Interviewer: The target is a thioesterase domain-containing protein from Croceicoccus, possibly just one domain: MTWTIGAADHFVGSVLGRLFVRAESDGCARVRLEPLEHHRNVNGVYHGGAILSLIDSAIFPATMLLTGKTDLNVATIDLQTQFVAPGDLDRPLDALVTLTRETGRMTFTRGVVVQDDDVVASFTALQRKIAG

The starting binder is an antibody Fv: VH: DVQLQESGPSLVKPSQTLSLTCSVTGDSVSKGWWSWIRKFPGNRLEYMGYVSFLGGISYNPSLKSRISITRDTSKNQYYLDLNSVTTEDTATYYCANPPRGYWGQGTLVTVSA VL: DIVLTQSPATLSVTPGNSVSLSCRASQSVGFSLHWYQQKSHESPRLLIKYRKTRSSGIPSRFSGSGSGTDFTLSINSVETEDFGMYFCQQDGGETYTFGGGTKLEIK

Co-folded model of the target and the binder:
Amino acid sequence: MTWTIGAADHFVGSVLGRLFVRAESDGCARVRLEPLEHHRNVNGVYHGGAILSLIDSAIFPATMLLTGKTDLNVATIDLQTQFVAPGDLDRPLDALVTLTRETGRMTFTRGVVVQDDDVVASFTALQRKIAG
Amino acid sequence: DVQLQESGPSLVKPSQTLSLTCSVTGDSVSKGWWSWIRKFPGNRLEYMGYVSFLGGISYNPSLKSRISITRDTSKNQYYLDLNSVTTEDTATYYCANPPRGYWGQGTLVTVSA
Amino acid sequence: DIVLTQSPATLSVTPGNSVSLSCRASQSVGFSLHWYQQKSHESPRLLIKYRKTRSSGIPSRFSGSGSGTDFTLSINSVETEDFGMYFCQQDGGETYTFGGGTKLEIK
């Protein structure tokens, strides 16, 4: 499934560009970020802020796909990320998001950011469901 | 050196299940993206599905009701089961890790009465 | 499914000349388009990944370009070893698909 999040002049559209989202049958979703030149940091690799923005932006559509709930609205309460290796801009970044648990009020997610199978970052996150 | 080797029957009767094994040496099936791809007579390639290093599964929707891809990390193997085959399933079957450029040599499976 | 249409179906070229092979997607695949070569009785060989990045060991005469729906594989100064089938493949959609192929043959 190809998914564009937000309008072109909103944060996600202007900073990250288009995101591509797909689900896998075992509770993992893949959210792909394609490189843009402004994702490059001073050392010539993906900016850490771009990686963080991908993770934060990926959790919501990933959670919708993994739960099947199109009316689910959440707010990120906690996001912890470990930067494991630099990401090269010749390849996209894939956030592989796993739903660890869904409760009545919360979703717990975790995953990795990879290029193919080279790990760039790992993360855990917590969201609170928002009445809609 | 990474090597992928397909094994299984070369002849399967209609309505039976086609079962293939991919044996991997030199790398671990617990890492990467492990796929089945087939080539029909006439050079048409079809991506059948994969199992990921996280155990995630994706199937071609045209095969969804008939296909199963599984892995056994202790044997370093992954498997294809295709149920209810017809003569239209006659093809050369490849196991592959496409992002790494790893492909098996392919095995011709003929479906015939 | 995203249909990849390759053109031309057959391309005849004299060795030493340059050629371009086209792959058009029925909907955007972003950068997620890859090129393979397959010679008779061989497995596919990855040439270009993510529209433009040469796979390890691929000669510099192969290059790729494009994004979204329109992609090109270019072969500068074709050599006799380059003749065979070329396929594009996408992994940007829900289902991964291959193009129908272009046969590159000697003129």
């Amino acid at each position: 499934m190809t998914w564009t999040i937000g309008a072109a002049d909103h944060f996600v559209g202007s900073v990250l560009g288009r995101l591509f989202v797909r689900a896998e049958s075992d509770g993992c979703a893949r959210v792909r970020l394609e490189p843009l030149e402004h994702h490059r940091n001073v050392n010539g690799v993906y900016h850490g802020g771009a990686i963080l923005s991908l993770i934060d932006s990926a959790i919501f559509p990933a959670t919708m796909l993994l739960t099947g709930k199109t009316d689910l609205n959440v707010a990120t309460i906690d996001l912890q990320t470990q930067f494991v290796a630099p990401g090269d801009l010749d390849r996209p970044l894939d956030a592989l998001v796993t739903l660890t648990r869904e409760t009545g009020r919360m979703t717990f997610t975790r995953g990795v950011v990879v290029q193919d199978d080279d790990v760039v970052a790992s993360f855990t996150a917590l969201q609170r469901k928002i009445a809609g | 050196d990474v090597q992928l080797q397909e094994s299984g029957p070369s002849l399967v009767k209609p309505s039976q299940t086609l079962s293939l094994t991919c044996s991997v040496t030199g790398d671990s099936v617990s890492k990467g993206w492990w796929s089945w791809i087939r080539k029909f007579p006439g050079n048409r390639l079809e991506y059948m599905g994969y199992v990921s290093f996280l155990g995630g599964i994706s199937y071609n929707p045209s095969l969804k009701s008939r296909i199963s891809i599984t892995r056994d990390t202790s044997k370093n193997q992954y498997y294809l089961d295709l149920n209810s085959v017809t003569t239209e399933d006659t093809a050369t079957y490849y196991c592959a890790n496409p992002p790494r450029g790893y492909w098996g040599q392919g095995t011709l499976v003929t479906v015939s009465a | 499914d995203i249909v990849l249409t390759q053109s031309p179906a057959t391309l005849s070229v004299t060795p030493g000349n340059s050629v371009s092979l086209s792959c058009r997607a029925s909907q955007s695949v972003g950068f997620s388009l890859h090129w393979y070569q397959q010679k008779s009785h061989e497995s596919p060989r990855l040439l270009i990944k993510y529209r433009k990045t040469r796979s390890s060991g691929i000669p510099s005469r192969f290059s790729g370009s494009g994004s979204g729906t329109d992609f090109t594989l270019s072969i500068n100064s074709v050599e006799t070893e380059d003749f065979g089938m070329y396929f594009c493949q996408q992994d940007g959609g829900e289902t991964y698909t291959f193009g129908g192929g272009t046969k590159l043959e000697i003129k």

Where does it sit?

Designer: Across target strands bearing Arg22, Arg32 and Leu96, and loops bearing Glu24, Glu34 and Asp116. Numbering is sequential along each chain, and residues without a heavy-chain or light-chain label are the target's. Every structure and outcome here is a prediction, with no measurement behind it.

Interviewer: What happens with heavy-chain Tyr50 to Lys, Gly56 to Tyr and Arg100 to Tyr?

Designer: The tyrosine hydrogen-bonds to Arg22 and Glu24, the glycine grazes Glu24, and the arginine forms salt bridges with Asp117 and Asp118. This design ranks far lower, with no reliable pose. Losing those polar contacts is a plausible cause, though no substitution is isolated.

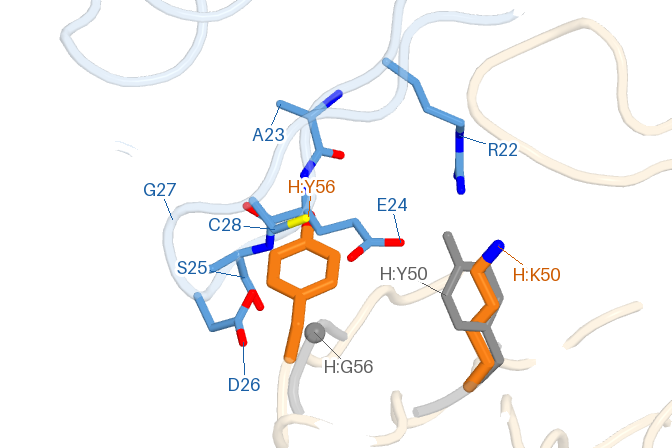
Heavy-chain Tyr50 to Lys and Gly56 to Tyr, overlaid on the parent pose near Arg22 and Glu24, with old side chains gray, new ones orange and target residues blue. Throughout, dashed lines are the polar contacts of just the one model drawn; the text follows the consensus of the predictions, so the two can differ.

Interviewer: And heavy-chain Arg100 to Asn, with light-chain Ser28 to Tyr and Ser32 to Ile?

Designer: The arginine pairs with the aspartates, light-chain Ser28 brushes Thr2, Arg18 and Phe20, and light-chain Ser32 hydrogen-bonds to Arg32. Predicted binding is greatly reduced, and the placement is uncertain. Asparagine lacks the charge and isoleucine the hydroxyl; either could matter.

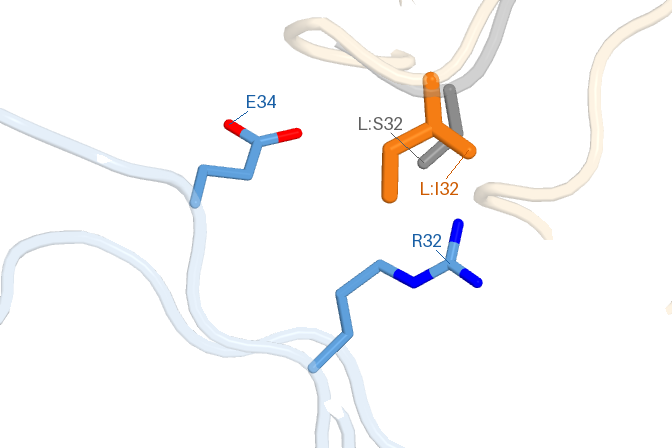
Light-chain Ser32 to Ile, overlaid on the parent pose near Arg32 and Glu34.

Interviewer: What about heavy-chain Ser52 to Arg and Gly55 to Leu, with light-chain Val29 to Phe?

Designer: The originals only skim the target: serine at Glu24, glycine at Asp26, valine at Phe20 and Glu34. The design ranks lower. The arginine hydrogen-bonds to the Asp116 backbone, but the other newcomers make little contact, and heavy-chain Trp33, Phe53 and Leu54 leave Leu96. The added bulk may displace them.

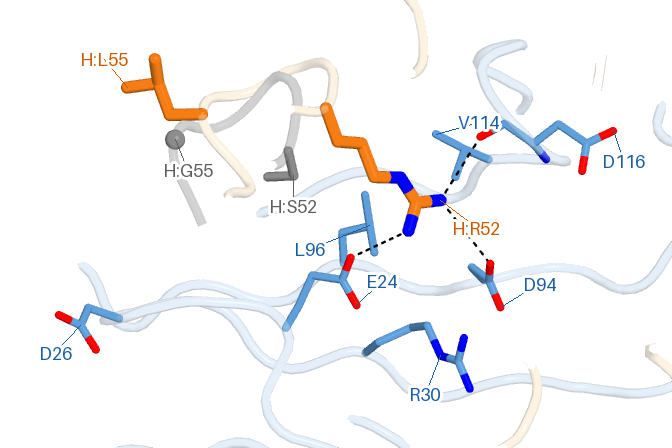
Heavy-chain Ser52 to Arg and Gly55 to Leu near Glu24, Asp26 and Asp116.

Interviewer: Take heavy-chain Gly32 to Asn, Tyr50 to Leu and Ser58 to Asn.

Designer: The glycine lies near Asp117, the tyrosine bonds to Arg22 and Glu24, and the serine to Arg22. The ranking falls steeply, and no dependable pose emerges. Suspicion again falls on losing the tyrosine's hydroxyl, without proof.

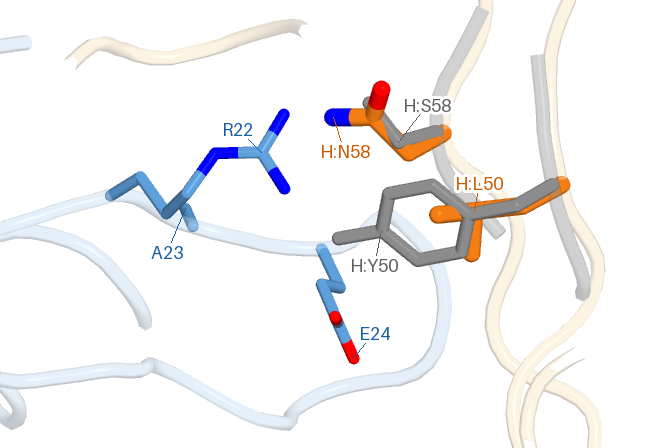
Heavy-chain Tyr50 to Leu and Ser58 to Asn, overlaid on the parent pose near Arg22 and Glu24.

Interviewer: How about light-chain Gly30 to Leu alone?

Designer: The glycine has faint contact with Phe20 and Glu34. Predicted binding is sharply reduced, with no trustworthy pose. A branched, nonpolar side chain may sit badly beside acidic Glu34.

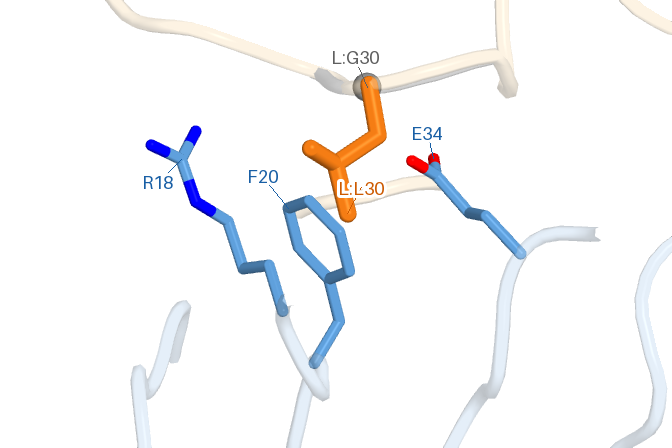
Light-chain Gly30 to Leu, overlaid on the parent pose near Phe20 and Glu34.

Interviewer: And heavy-chain Ser52 to Tyr with Phe53 to Tyr?

Designer: The serine grazes Glu24, and the phenylalanine rests on Leu96. Predicted binding is essentially unchanged, so the starting design remains the parent sequence. Heavy-chain Tyr52 meets Leu96, Asp116 and Asp117, and Tyr53 bonds to the Asp117 backbone. Heavy-chain Trp33 and Leu54 lose Leu96, perhaps cancelling the gains.

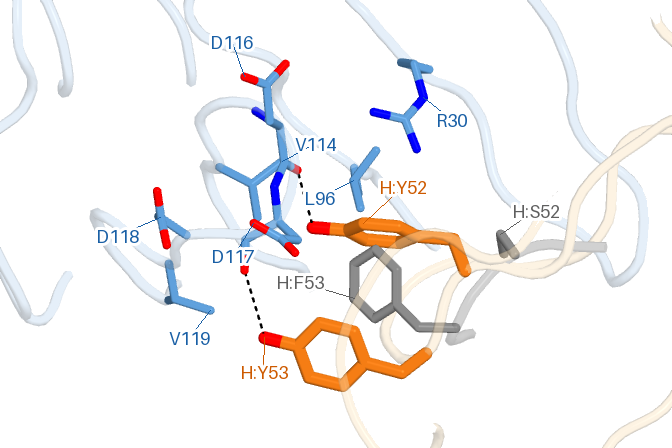
Heavy-chain Ser52 to Tyr and Phe53 to Tyr near Leu96, Asp116 and Asp117.

Interviewer: What of heavy-chain Pro99 to Asn with light-chain Phe31 to Met?

Designer: The proline lies against Asp116; the phenylalanine covers Glu34 and Pro35, with a backbone hydrogen bond to Glu34. The pair ranks higher and enters the parent sequence. Both keep those contacts, and methionine also reaches Arg91 and Pro92. Its flexibility may help, though the asparagine could contribute too.

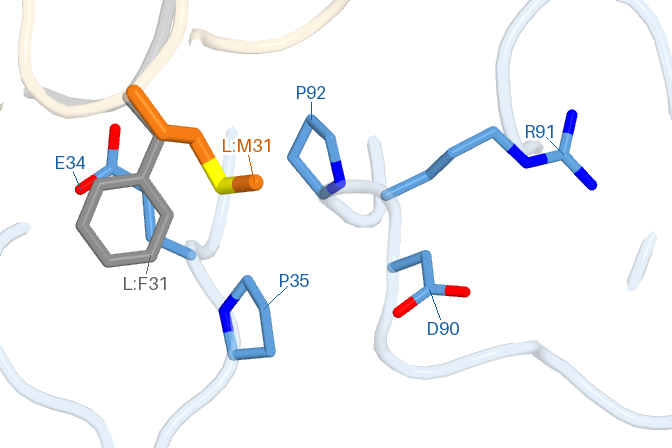
Light-chain Phe31 to Met near Glu34, Pro35, Arg91 and Pro92.

Interviewer: Now heavy-chain Phe53 to Leu?

Designer: The ring packs against Leu96. Predicted binding is improved, and the leucine is carried forward. It only brushes Leu96, Val114, Asp117 and Val119, while light-chain Gly93 gains a backbone hydrogen bond to Arg22. The local contacts don't explain the gain; a smaller side chain may let the antibody settle better.

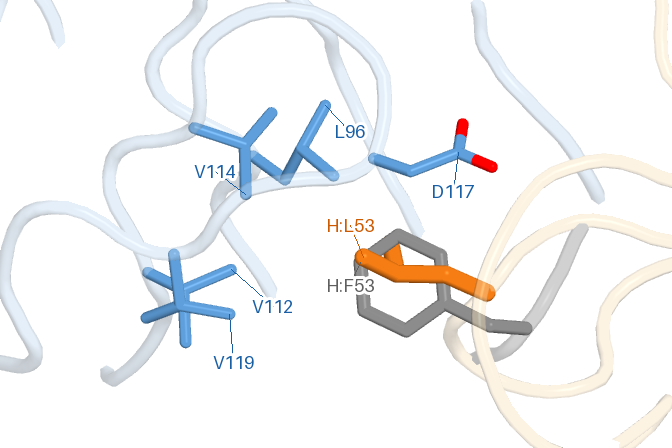
Heavy-chain Phe53 to Leu near Leu96, Val114 and Val119.

Interviewer: And heavy-chain Gly56 to Asn?

Designer: The glycine now skims Ser25. The design ranks about level, so glycine stays. Asparagine leans on Ser25 but adds no hydrogen bond, apparently offering little.

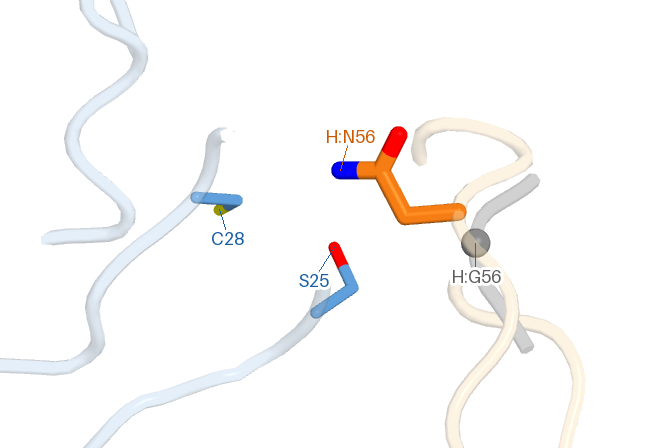
Heavy-chain Gly56 to Asn near Ser25 and Cys28.

Interviewer: Consider heavy-chain Ser52 to His, with light-chain Gly30 to Arg and Thr53 to Leu.

Designer: All are marginal contacts: serine with Glu24, glycine with Phe20 and Glu34, threonine with Asp90. This design ranks higher and becomes the parent sequence. Histidine hydrogen-bonds to Glu24 and packs against Cys28 and Leu96. Arginine lies on Phe20 and forms a salt bridge with Glu34, suggesting that this spot accepts a sizeable side chain with suitable chemistry. Leucine meets Asp90 and Arg91. These gains seem to outweigh losses, including light-chain Asp91's salt bridge to Arg32, but the credit cannot be divided.

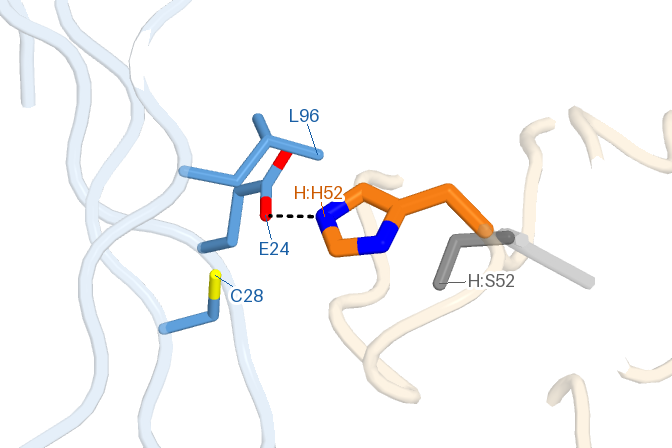
Heavy-chain Ser52 to His near Glu24, Cys28 and Leu96.

Interviewer: What about heavy-chain Trp33 to Phe and Ile57 to Val, with light-chain Glu94 to Trp?

Designer: The tryptophan contacts Arg30, Leu96 and Asp117 and bonds to the Asp116 backbone. The isoleucine pairs backbones with Ser25, and the glutamate bonds to Thr2 and Arg22. Predicted binding barely moves, and none is kept. Phenylalanine covers similar ground and valine retains the backbone pairing. Light-chain Trp94 only packs against Thr2, but the returning salt bridge to Arg32 may compensate.

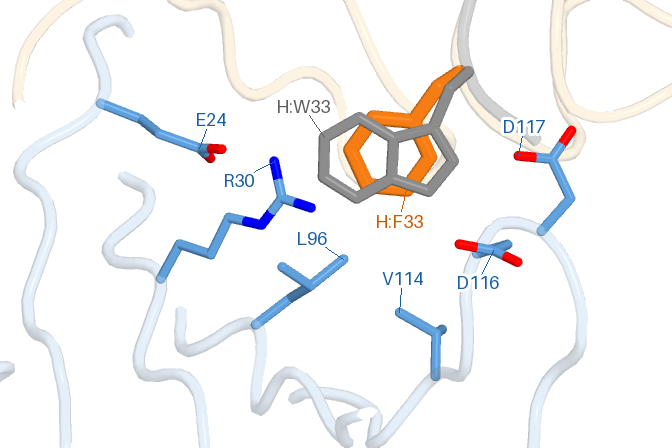
Heavy-chain Trp33 to Phe near Arg30, Leu96, Asp116 and Asp117.

Interviewer: And heavy-chain Leu54 to Val with Asn99 to Ile?

Designer: The leucine spans Leu96, Thr98, Gly111 and Val112; the asparagine touches Asp116 and hydrogen-bonds to Asp117. The ranking is much the same, so the parent sequence stands. Valine reaches only Leu96, and isoleucine keeps only Asp116. The lost contacts may be dispensable, or offset as light-chain Asp91 regains Arg32.

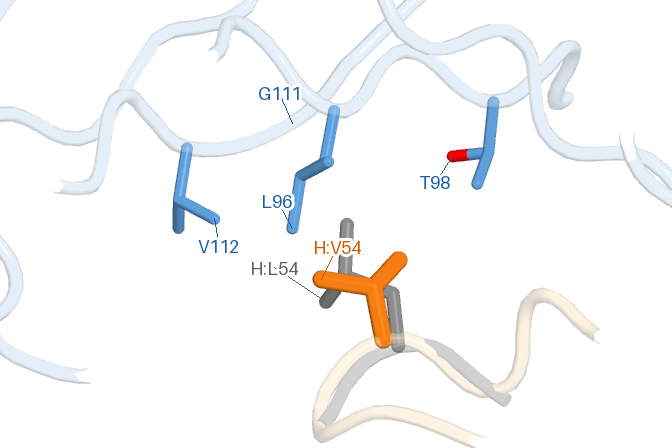
Heavy-chain Leu54 to Val near Leu96, Thr98, Gly111 and Val112.

Interviewer: How does heavy-chain Ser58 to Leu fare with light-chain Leu53 to Pro?

Designer: The serine now grazes Arg22, and light-chain Leu53 rests on Asp90 and Arg91. Predicted binding is about unchanged, and neither is adopted. The new leucine packs against Arg22, while proline retains only Asp90. Light-chain Tyr96 gains a bond to Arg22 as light-chain Ser32 loses its bond to Arg32, plausibly an even trade.

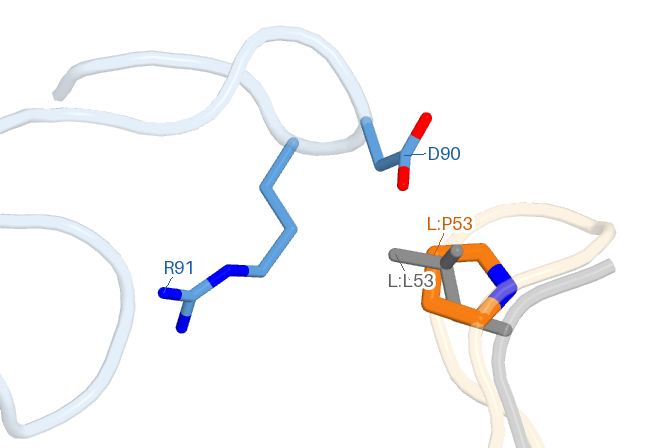
Light-chain Leu53 to Pro near Asp90 and Arg91.

Interviewer: And heavy-chain Ser58 to Asn alone?

Designer: The serine has just that faint Arg22 contact. The design ranks alongside the parent sequence, which stays. Asparagine merely brushes Arg22 and Ala23, suggesting a tolerant position.

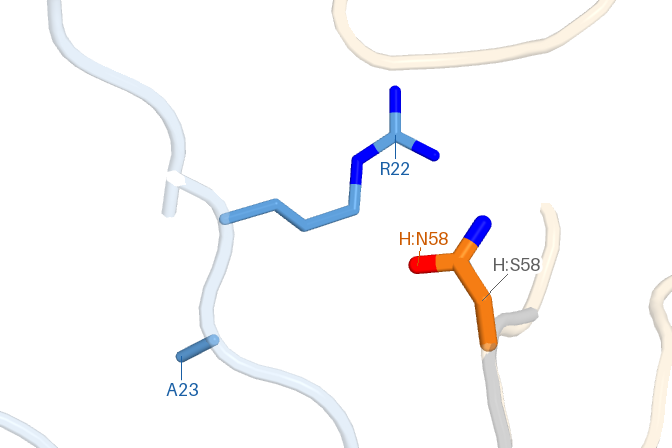
Heavy-chain Ser58 to Asn near Arg22 and Ala23.

Interviewer: What about heavy-chain His52 to Tyr?

Designer: The histidine bonds to Glu24 and touches Cys28 and Leu96. Predicted binding holds steady, and histidine remains. Tyrosine packs against Glu24, Ser25 and Cys28 and bonds to Ser25, while neighbors gain bonds to Glu24 and lose Arg30 contacts. Either polar ring seems to serve.

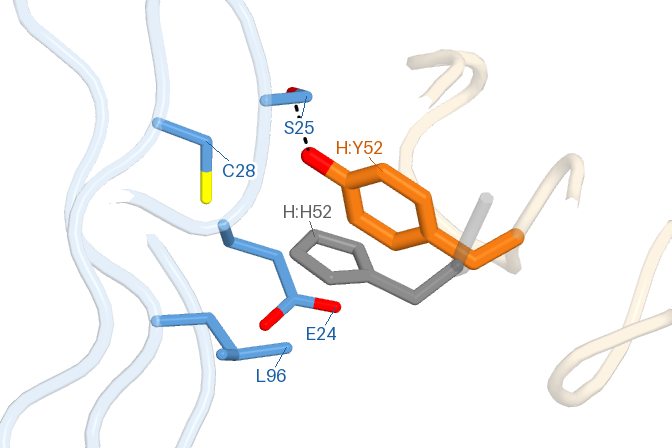
Heavy-chain His52 to Tyr near Glu24, Ser25, Cys28 and Leu96.

Interviewer: And heavy-chain Leu53 to Phe with light-chain Arg30 to Pro?

Designer: The leucine sits on Val114; the arginine covers Phe20 and pairs with Glu34. This design ranks lower and is dropped. Phenylalanine contacts Leu96, Val112 and Val114, but heavy-chain Leu54 loses Thr98 and Val112, and proline hardly reaches Glu34. Crowding and the missing salt bridge could both contribute.

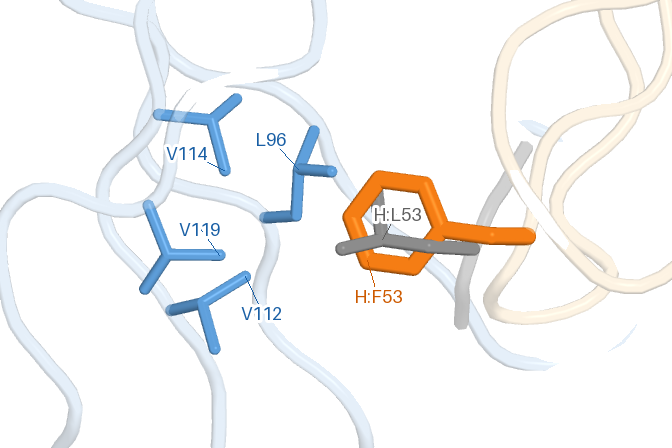
Heavy-chain Leu53 to Phe near Leu96, Val112 and Val114.

Interviewer: Which design is best overall?

Designer: The one carrying heavy-chain His52, Leu53 and Asn99 with light-chain Arg30, Met31 and Leu53. It ranks far higher than the start, with a confidently predicted interface: VH: DVQLQESGPSLVKPSQTLSLTCSVTGDSVSKGWWSWIRKFPGNRLEYMGYVHLLGGISYNPSLKSRISITRDTSKNQYYLDLNSVTTEDTATYYCANPNRGYWGQGTLVTVSA VL: DIVLTQSPATLSVTPGNSVSLSCRASQSVRMSLHWYQQKSHESPRLLIKYRKLRSSGIPSRFSGSGSGTDFTLSINSVETEDFGMYFCQQDGGETYTFGGGTKLEIK

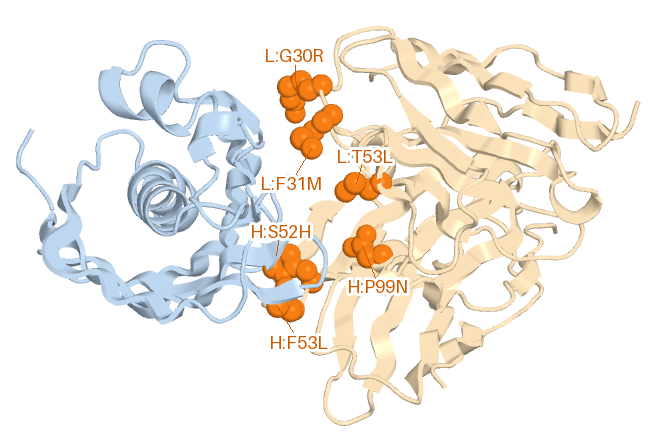
The whole final complex, with the target pale blue, the binder pale orange and side chains that differ from the start as orange spheres.

Interviewer: What does this target want from a binder?

Designer: The predictions favor positive charge facing its acidic loops: heavy-chain Arg100 at Asp117 and Asp118, light-chain Arg30 at Glu34, and light-chain Lys49 at Asp116. Near Glu24 they favor polar rings, tyrosine at heavy-chain 50 and histidine or tyrosine at 52.

The nonpolar patch around Leu96 and Val114 suits an aromatic at heavy-chain 33 and aliphatic side chains at 53 and 54, with leucine preferred to phenylalanine at 53. Flexible methionine at light-chain 31 reaches both Pro35 and Pro92. Heavy-chain 58 appears forgiving.

Avoid leucine at light-chain 30, and be wary of proline there. Replacing heavy-chain Tyr50 or Arg100 also looks risky: every design that does so loses its predicted pose, although always alongside other substitutions.